A histidine, the second of an adjacent pair in a helix, is the landmark of this site on a phage tail assembly protein from Faecalibacterium. Its ring can both pack and hydrogen-bond. The binder is an antibody Fv, numbered sequentially along each chain.

Target: MEDKKLTLAPEVEEPETAEDTNELYIKFAKPYTFGDKTYTGIDLSGLEDVNGAVLKEAGRVVQKLNKGINPATVEMTMEYAVYMAHHVTNLPSDFFWGLRAPDLVSVKGAVVGFLYGGDGED

Starting antibody: VH: EVQLVESGGGLVQPGGSLRLSCAASGFSISIHTMHWVRQAPGKGLEWVASIRPEKNERYYADSVKGRFTISADTSKNTAYLQMNSLRAEDTAVYYCARDEQFMGIAYWGQGTLVTVSS VL: DIQMTQSPSSLSASVGDRVTITCRASQSVYSGLAWYQQKPGKAPKLLIYSASRLESGVPSRFSGSRSGTDFTLTISSLQPEDFATYYCQQYYDYPWTFGQGTKVEIK

Folding the sequences together gives this model.
Amino acid sequence: MEDKKLTLAPEVEEPETAEDTNELYIKFAKPYTFGDKTYTGIDLSGLEDVNGAVLKEAGRVVQKLNKGINPATVEMTMEYAVYMAHHVTNLPSDFFWGLRAPDLVSVKGAVVGFLYGGDGED
Amino acid sequence: EVQLVESGGGLVQPGGSLRLSCAASGFSISIHTMHWVRQAPGKGLEWVASIRPEKNERYYADSVKGRFTISADTSKNTAYLQMNSLRAEDTAVYYCARDEQFMGIAYWGQGTLVTVSS
Amino acid sequence: DIQMTQSPSSLSASVGDRVTITCRASQSVYSGLAWYQQKPGKAPKLLIYSASRLESGVPSRFSGSRSGTDFTLTISSLQPEDFATYYCQQYYDYPWTFGQGTKVEIK
Repeated sequence: MEDKKLTLAPEVEEPETAEDTNELYIKFAKPYTFGDKTYTGIDLSGLEDVNGAVLKEAGRVVQKLNKGINPATVEMTMEYAVYMAHHVTNLPSDFFWGLRAPDLVSVKGAVVGFLYGGDGED
Repeated sequence: EVQLVESGGGLVQPGGSLRLSCAASGFSISIHTMHWVRQAPGKGLEWVASIRPEKNERYYADSVKGRFTISADTSKNTAYLQMNSLRAEDTAVYYCARDEQFMGIAYWGQGTLVTVSS
Repeated sequence: DIQMTQSPSSLSASVGDRVTITCRASQSVYSGLAWYQQKPGKAPKLLIYSASRLESGVPSRFSGSRSGTDFTLTISSLQPEDFATYYCQQYYDYPWTFGQGTKVEIK
């Protein structure tokens, strides 16, 4: 779906640019300033290249940060999503922890949805 | 067990070249950022170069740009530092390190000494 | 480049003393700061990451804190094995930079 005007709820139309077809591009609700730059969104398309070694490492990191966590719940944590987003964007973890809550939740939703969305190509 | 083993250090004349190797075991370097950090005798730590093999991203300290090249061979699980046009101020112990990136540098090799002297 | 100014450059202390080492970043590094311990002839050892998180296997007498661009490493009760040189390091942005080090010596 092509990006639409920011001032309206999507009177949304048909799909267009590469960013509109990129389900892994996360548009932020408002511009976000981190360091010297302002971001309107981030591209999580690097998730398409993630393999089992990366998933295992993400799990290890979450368990290190949350000692005693139930291993079956690791992939649903915010920390897991932040690690995966960090890995594929090279943005520091503080970037994600500083996002407005709706935008961070959108990042998590994209990570979880891509990895466990059930299409089998992952 | 994660291990990093540096090799290739030694004595070299100014203007000479040397290649350092960092053999990794217990993990795959392909998904991590690998670093070279050096320490001149009696001095502090100085970051030199980094490589992220997965994305072929490379970074260099200004003091070594144009003279040093970091590389990786993921099939051998080994990172390299090619050092050309060596100068006396490059004399140091060179450490290979694996960055957690999310959590600092938890894994260091033992270091290999490079001495640049006439 | 982000400069890390570490102080003091050295200190003398007795076993049991509380030791505080500080590090100031020339600009915000958020929580992208680590503390290392190094003994002569050895590689650095990670103590603290993300400004205040204790690395696995590091004794709880070590702690880190942040106030803006000021970072502190505290050893609550110095032990004989803690006589070493300590470095702060920012890993927020390239080039990565270290503080100049603080040597902790026996009084």

All structures and binding effects here are computed, not measured, and may be mistaken. Each mutant is made from and compared with the parent sequence, the best design so far. Its substitutions are discarded unless it becomes the new parent.

## Mutant 1

What does heavy-chain R52->W / light-chain R53->L do?

Prediction: Binding is greatly reduced. Heavy-chain R52 in CDR-H2 hydrogen-bonds to target H87 and N90, while light-chain R53 in CDR-L2 packs against target L65. With both replaced, the model finds no reliable placement, and neither substitution can be singled out.

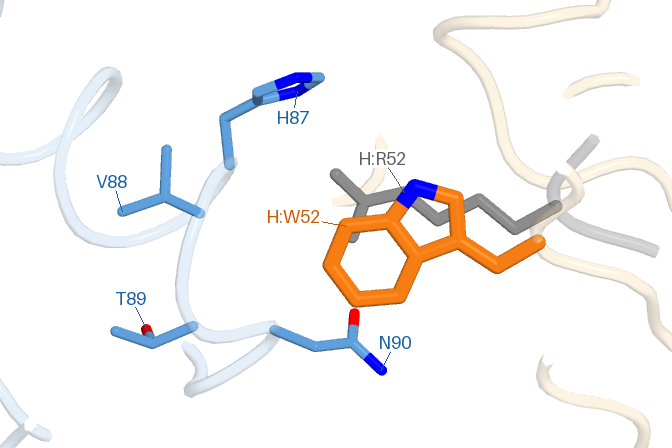
Heavy-chain R52->W by target H87 and N90, with the old side chain gray, the new orange and the target blue. Dashes in these pictures mark polar contacts in a single prediction; the text goes by what most predictions agree on, which may be fewer bonds.

## Mutant 2

How does light-chain S31->G / Y49->N / S56->D fare?

Prediction: It is far less likely to bind, with no dependable docking. In the parent, light-chain S31 hydrogen-bonds to target D94, framework Y49 lies against target K64, and S56 grazes that lysine. Removing a hydroxyl and a ring may cost more than a new acid repays.

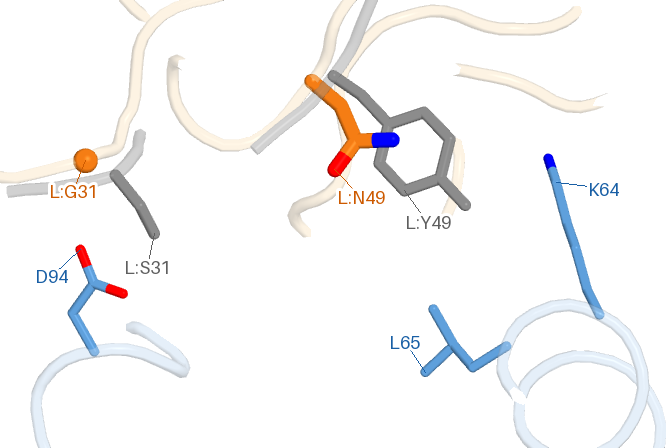
Light-chain S31->G / Y49->N near target K64, L65 and D94.

## Mutant 3

What about heavy-chain R52->L / Q101->Y / light-chain R53->L?

Prediction: This is a much poorer binder, again without a trustworthy pose. Leucine cannot make heavy-chain R52's side-chain hydrogen bonds, and tyrosine adds bulk where CDR-H3's Q101 meets target H86. The light-chain contact with target L65 is also at stake, so the cause is unresolved.

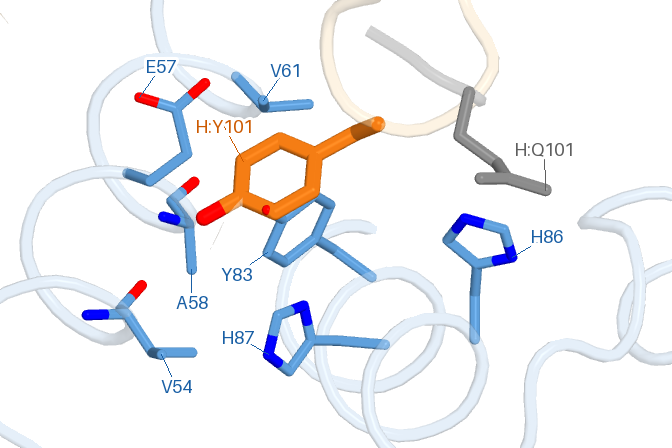
Heavy-chain Q101->Y near target V61, Y83 and H86.

## Mutant 4

Does heavy-chain F102->D / light-chain Y30->R help?

Prediction: Binding is reduced. Heavy-chain F102 nestles among target V61, L65, V82, Y83, H86 and S93; aspartate, probably ill suited to this largely nonpolar patch, touches only S93. Light-chain R30 still packs against target F34 and D94 but loses tyrosine's hydrogen bond to the G35 backbone. Either change could be responsible.

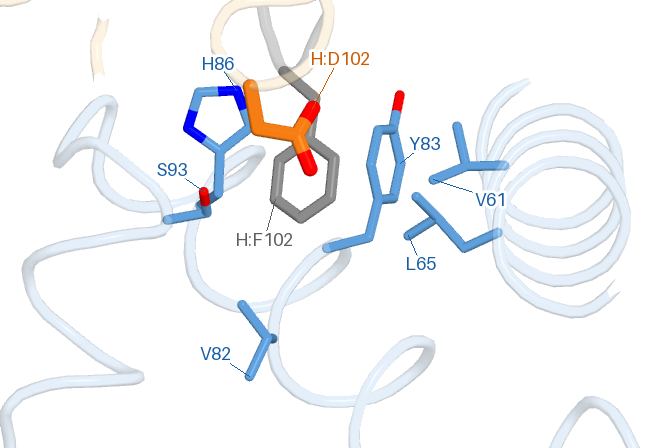
Heavy-chain F102->D with target V61, L65, V82, Y83, H86 and S93.

## Mutant 5

What follows from heavy-chain E100->D / light-chain Y30->F / R53->I?

Prediction: The mutant is a poorer binder. The shorter heavy-chain D100 loses the salt bridge to target R60 yet stays near the like-charged target E57. Light-chain F30 packs but has no hydroxyl for target G35, and light-chain I53 lets go of target L65. Any of these losses may contribute.

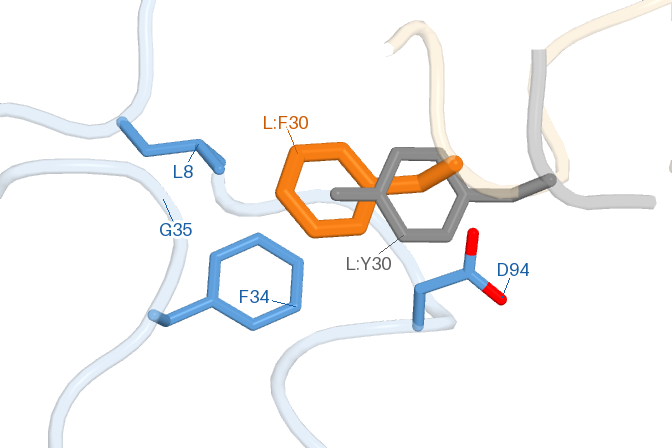
Light-chain Y30->F beside target F34, G35 and D94.

## Mutant 6

What does light-chain Y30->L do alone?

Prediction: Binding drops sharply, and no convincing pose emerges. Tyrosine, phenylalanine and arginine at this CDR-L1 position all reach target F34 and D94. Leucine may be too short to span them, and cannot replace the hydrogen bond to target G35.

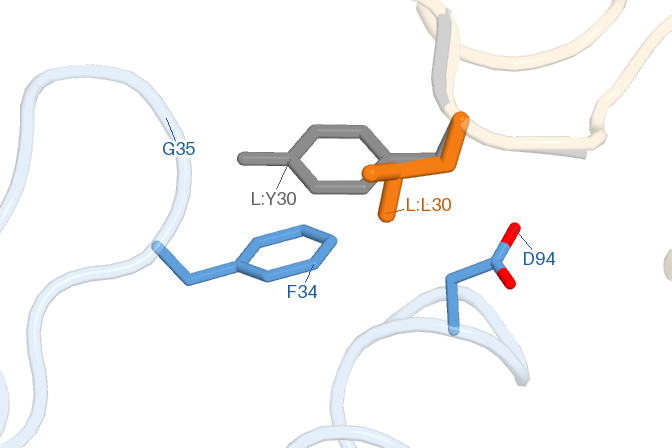
Light-chain Y30->L near target F34, G35 and D94.

## Mutant 7

And light-chain G32->R / Y92->H?

Prediction: Binding becomes far less likely, with no credible docking. Light-chain G32 only brushes target D94, while Y92 in CDR-L3 rests on target F34 and P92. Arginine may crowd the interface, or the smaller, more polar histidine may pack poorly.

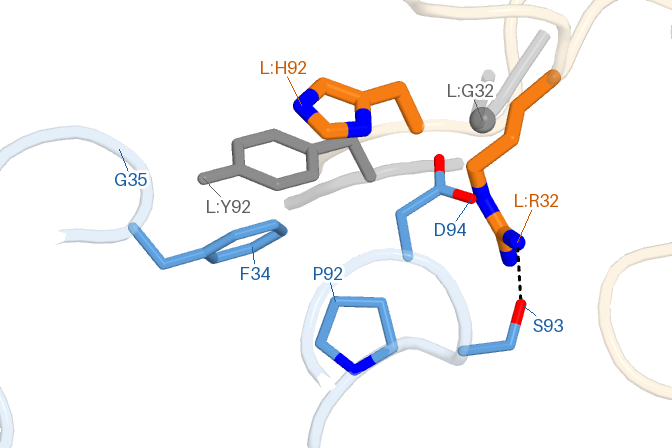
Light-chain G32->R / Y92->H near target F34, P92 and D94.

## Mutant 8

What happens with heavy-chain F102->L?

Prediction: Binding is essentially unchanged, and the parent stays. The pose shifts, and leucine keeps only target H86 and S93 from phenylalanine's broad patch. The contacts do not explain this tolerance, but the ring appears dispensable.

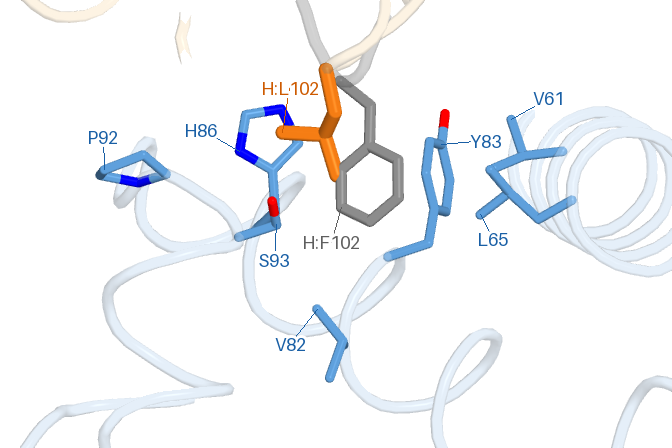
Heavy-chain F102->L with target V61, Y83, H86 and S93.

## Mutant 9

How does heavy-chain H32->F compare?

Prediction: It is a far poorer binder that the model cannot place with confidence. Heavy-chain H32 in CDR-H1 packs against target E57. That carboxylate plausibly prefers a polar ring to a larger, purely nonpolar one.

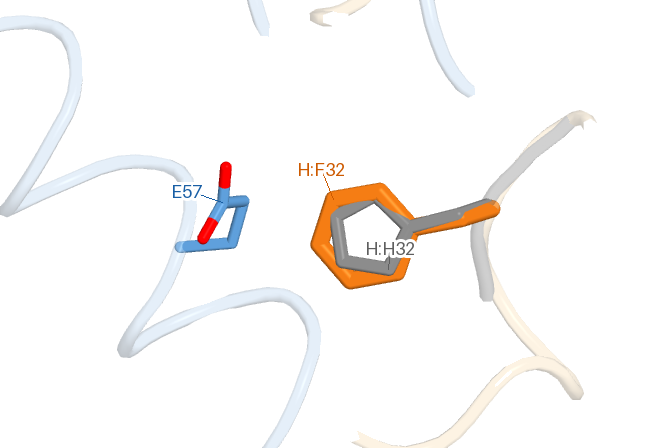
Heavy-chain H32->F near target E57.

## Mutant 10

What does heavy-chain R52->W do by itself?

Prediction: Binding is reduced. Tryptophan packs against target H87 and N90 but makes none of arginine's hydrogen bonds, which probably matter more here than bulk. The milder loss than in mutant 1 suggests that light-chain R53->L also hurts there.

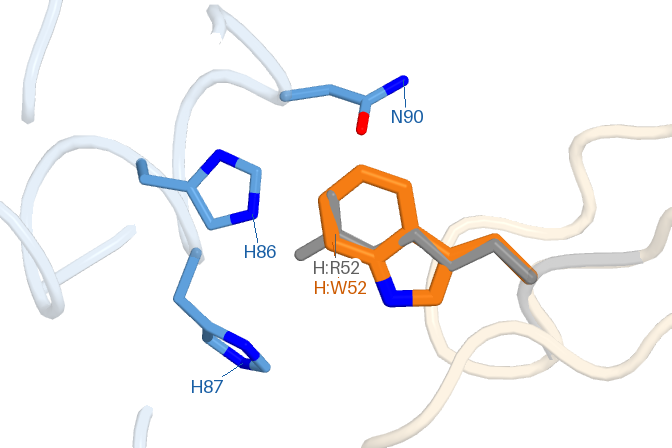
Heavy-chain R52->W beside target H86, H87 and N90.

## Mutant 11

Where does heavy-chain M103->E / light-chain G32->Q lead?

Prediction: Binding is improved, and this becomes the parent sequence. Heavy-chain 103 trades packing on target V61 and K64 for salt bridges to R60 and K64. Light-chain Q32 reaches where glycine cannot, packing against target P92 and D94 and hydrogen-bonding to S93. Together they apparently outweigh lost hydrogen bonds from heavy-chain E57 to target N90 and light-chain S31 to target D94.

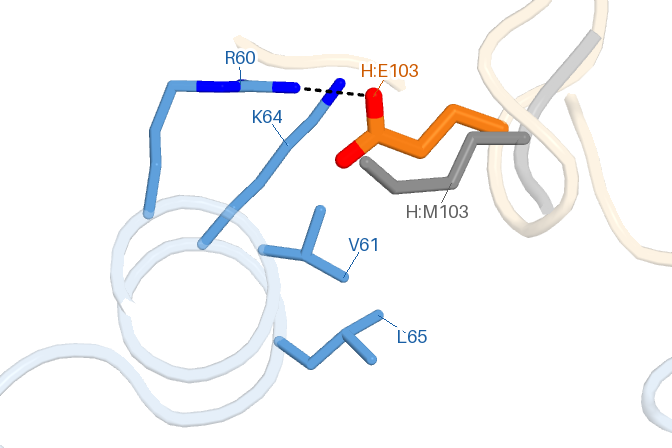
Heavy-chain M103->E with target R60, V61 and K64.

## Mutant 12

What comes of heavy-chain R52->Y / light-chain Y30->D?

Prediction: Binding is much reduced. The antibody docks differently: heavy-chain 52 leaves target H87 and N90 for L65, and light-chain 30 abandons target F34, G35 and D94, merely grazing K56. Repulsion between the new aspartate and target D94 may contribute.

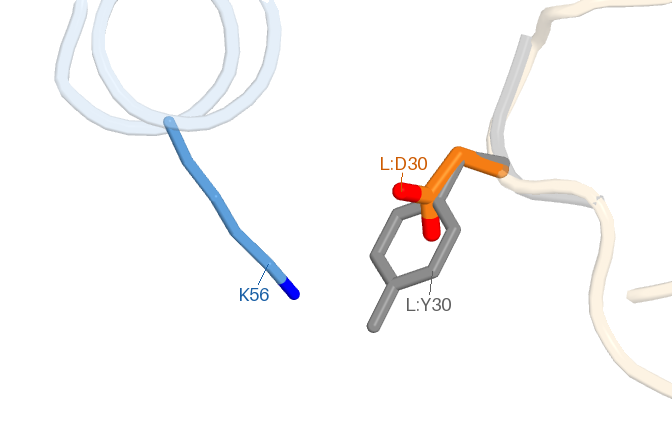
Light-chain Y30->D near target K56.

## Mutant 13

Does heavy-chain I31->L / R98->K make a difference?

Prediction: The mutant is far less likely to bind. Heavy-chain I31 packs against target A53, V54 and E57, whereas leucine finds no lasting contact. The pose shifts, and heavy-chain 98 swaps its salt bridge from target E57 to D94. Shape seems to matter even when chemistry is conserved, though the substitutions are not separated.

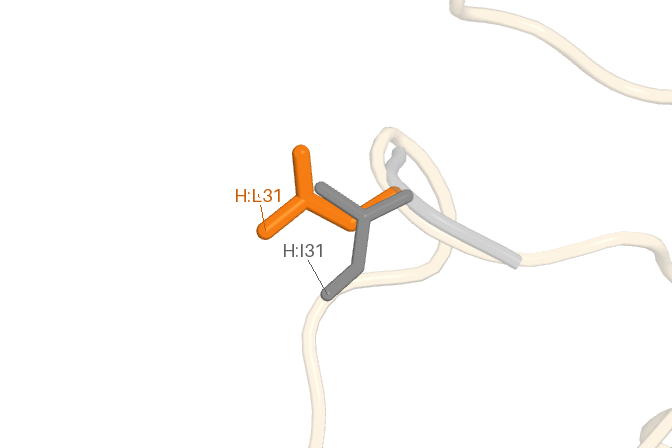
Heavy-chain I31->L, with no target residue close enough to draw.

## Mutant 14

What is the effect of light-chain S31->T?

Prediction: This is a better binder and the new parent sequence. The parent's serine hydrogen-bonds to target D94 only through its backbone. Threonine adds a side-chain bond and packing, its methyl perhaps steadying the hydroxyl. Heavy-chain Q101 also gains a bond to the target S93 backbone, although heavy-chain F102 loses target L65.

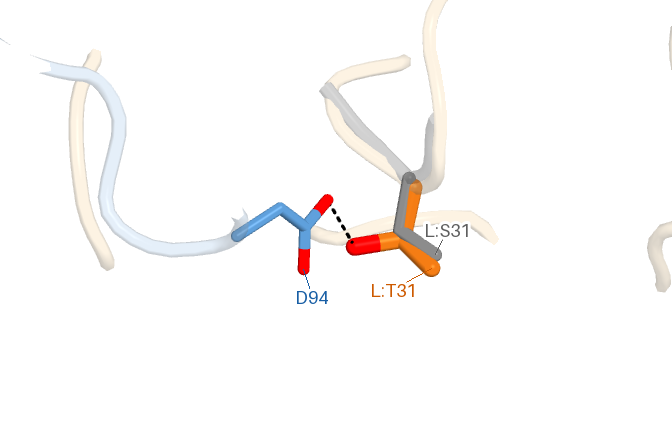
Light-chain S31->T beside target D94.

## Mutant 15

What about heavy-chain Q101->A?

Prediction: Binding is about the same, so the parent stays. Glutamine packs against target H86 and P92 and hydrogen-bonds to S93; in a shifted pose, alanine sits against target V61 and Y83. That nonpolar contact, plus new bonds from heavy-chain R52 and E57 to target N90, may offset the losses.

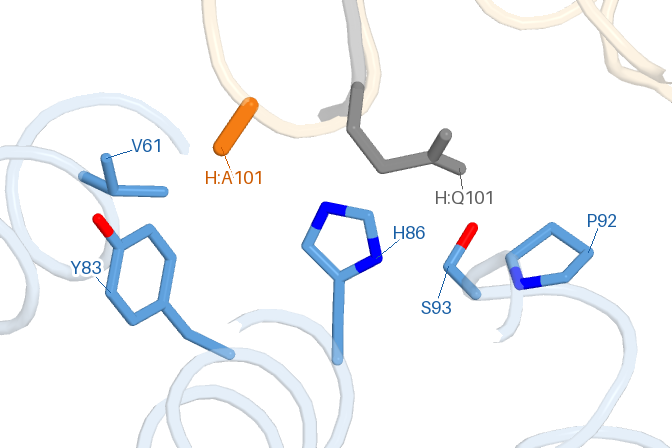
Heavy-chain Q101->A among target V61, Y83, H86 and S93.

## Mutant 16

How does heavy-chain E54->W / D99->E / Q101->A fare?

Prediction: Binding is improved, and all three substitutions enter the parent sequence. Heavy-chain W54 keeps a hydrogen bond to target H87, adds one to its backbone and packs against it. Heavy-chain 99 leaves the like-charged target E57 and just touches H86, while heavy-chain A101 again meets target V61 and Y83. Heavy-chain E100 takes over target R60 from heavy-chain E103 and also bridges to target K64. Since alanine alone is neutral, the gain probably involves the other substitutions.

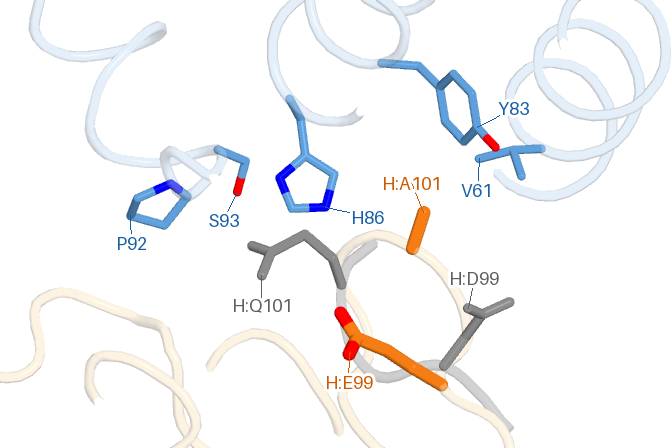
Heavy-chain D99->E / Q101->A near target V61, Y83 and H86.

## Mutant 17

What does heavy-chain W54->S / K55->L / E103->Q do?

Prediction: The mutant is a poorer binder. Heavy-chain S54 scarcely reaches target H87. Heavy-chain L55 packs against target V88 and N90 but loses lysine's bond to the V88 backbone, and heavy-chain Q103 turns the salt bridge with target K64 into a hydrogen bond. Each could contribute.

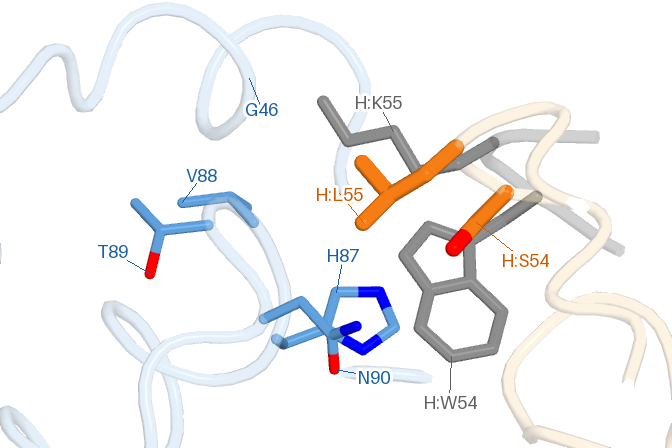
Heavy-chain W54->S / K55->L beside target H87, V88 and N90.

## What the target wants

The best design is mutant 16, a far better predicted binder than the start, with a confidently modelled interface. It carries heavy-chain E54->W / D99->E / Q101->A / M103->E and light-chain S31->T / G32->Q.

Final antibody: VH: EVQLVESGGGLVQPGGSLRLSCAASGFSISIHTMHWVRQAPGKGLEWVASIRPWKNERYYADSVKGRFTISADTSKNTAYLQMNSLRAEDTAVYYCAREEAFEGIAYWGQGTLVTVSS VL: DIQMTQSPSSLSASVGDRVTITCRASQSVYTQLAWYQQKPGKAPKLLIYSASRLESGVPSRFSGSRSGTDFTLTISSLQPEDFATYYCQQYYDYPWTFGQGTKVEIK

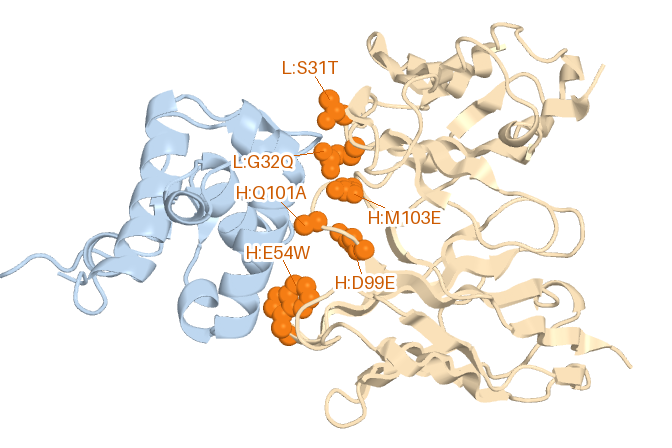
The final complex, target pale blue and binder pale orange, with substituted side chains as orange spheres.

The predictions favor hydrogen-bond donors around target H87, V88 and N90: heavy-chain R52 and K55, with W54 adding packing. Target R60 and K64 suit acids, namely heavy-chain E100 and E103 and light-chain E55. The patch around target V61, Y83 and H86 takes nonpolar residues, alanine at heavy-chain 101 and phenylalanine or leucine at 102. Heavy-chain I31 and H32 cover target A53, V54 and E57.

Around target F34 and P92 to D94, the model favors light-chain tyrosines at 30 and 92, with neutral, polar T31 and Q32 between them. Several of these preferences rest on combined substitutions. The clearest things to avoid, each tested alone, are leucine at light-chain 30, phenylalanine at heavy-chain 32 and tryptophan at heavy-chain 52.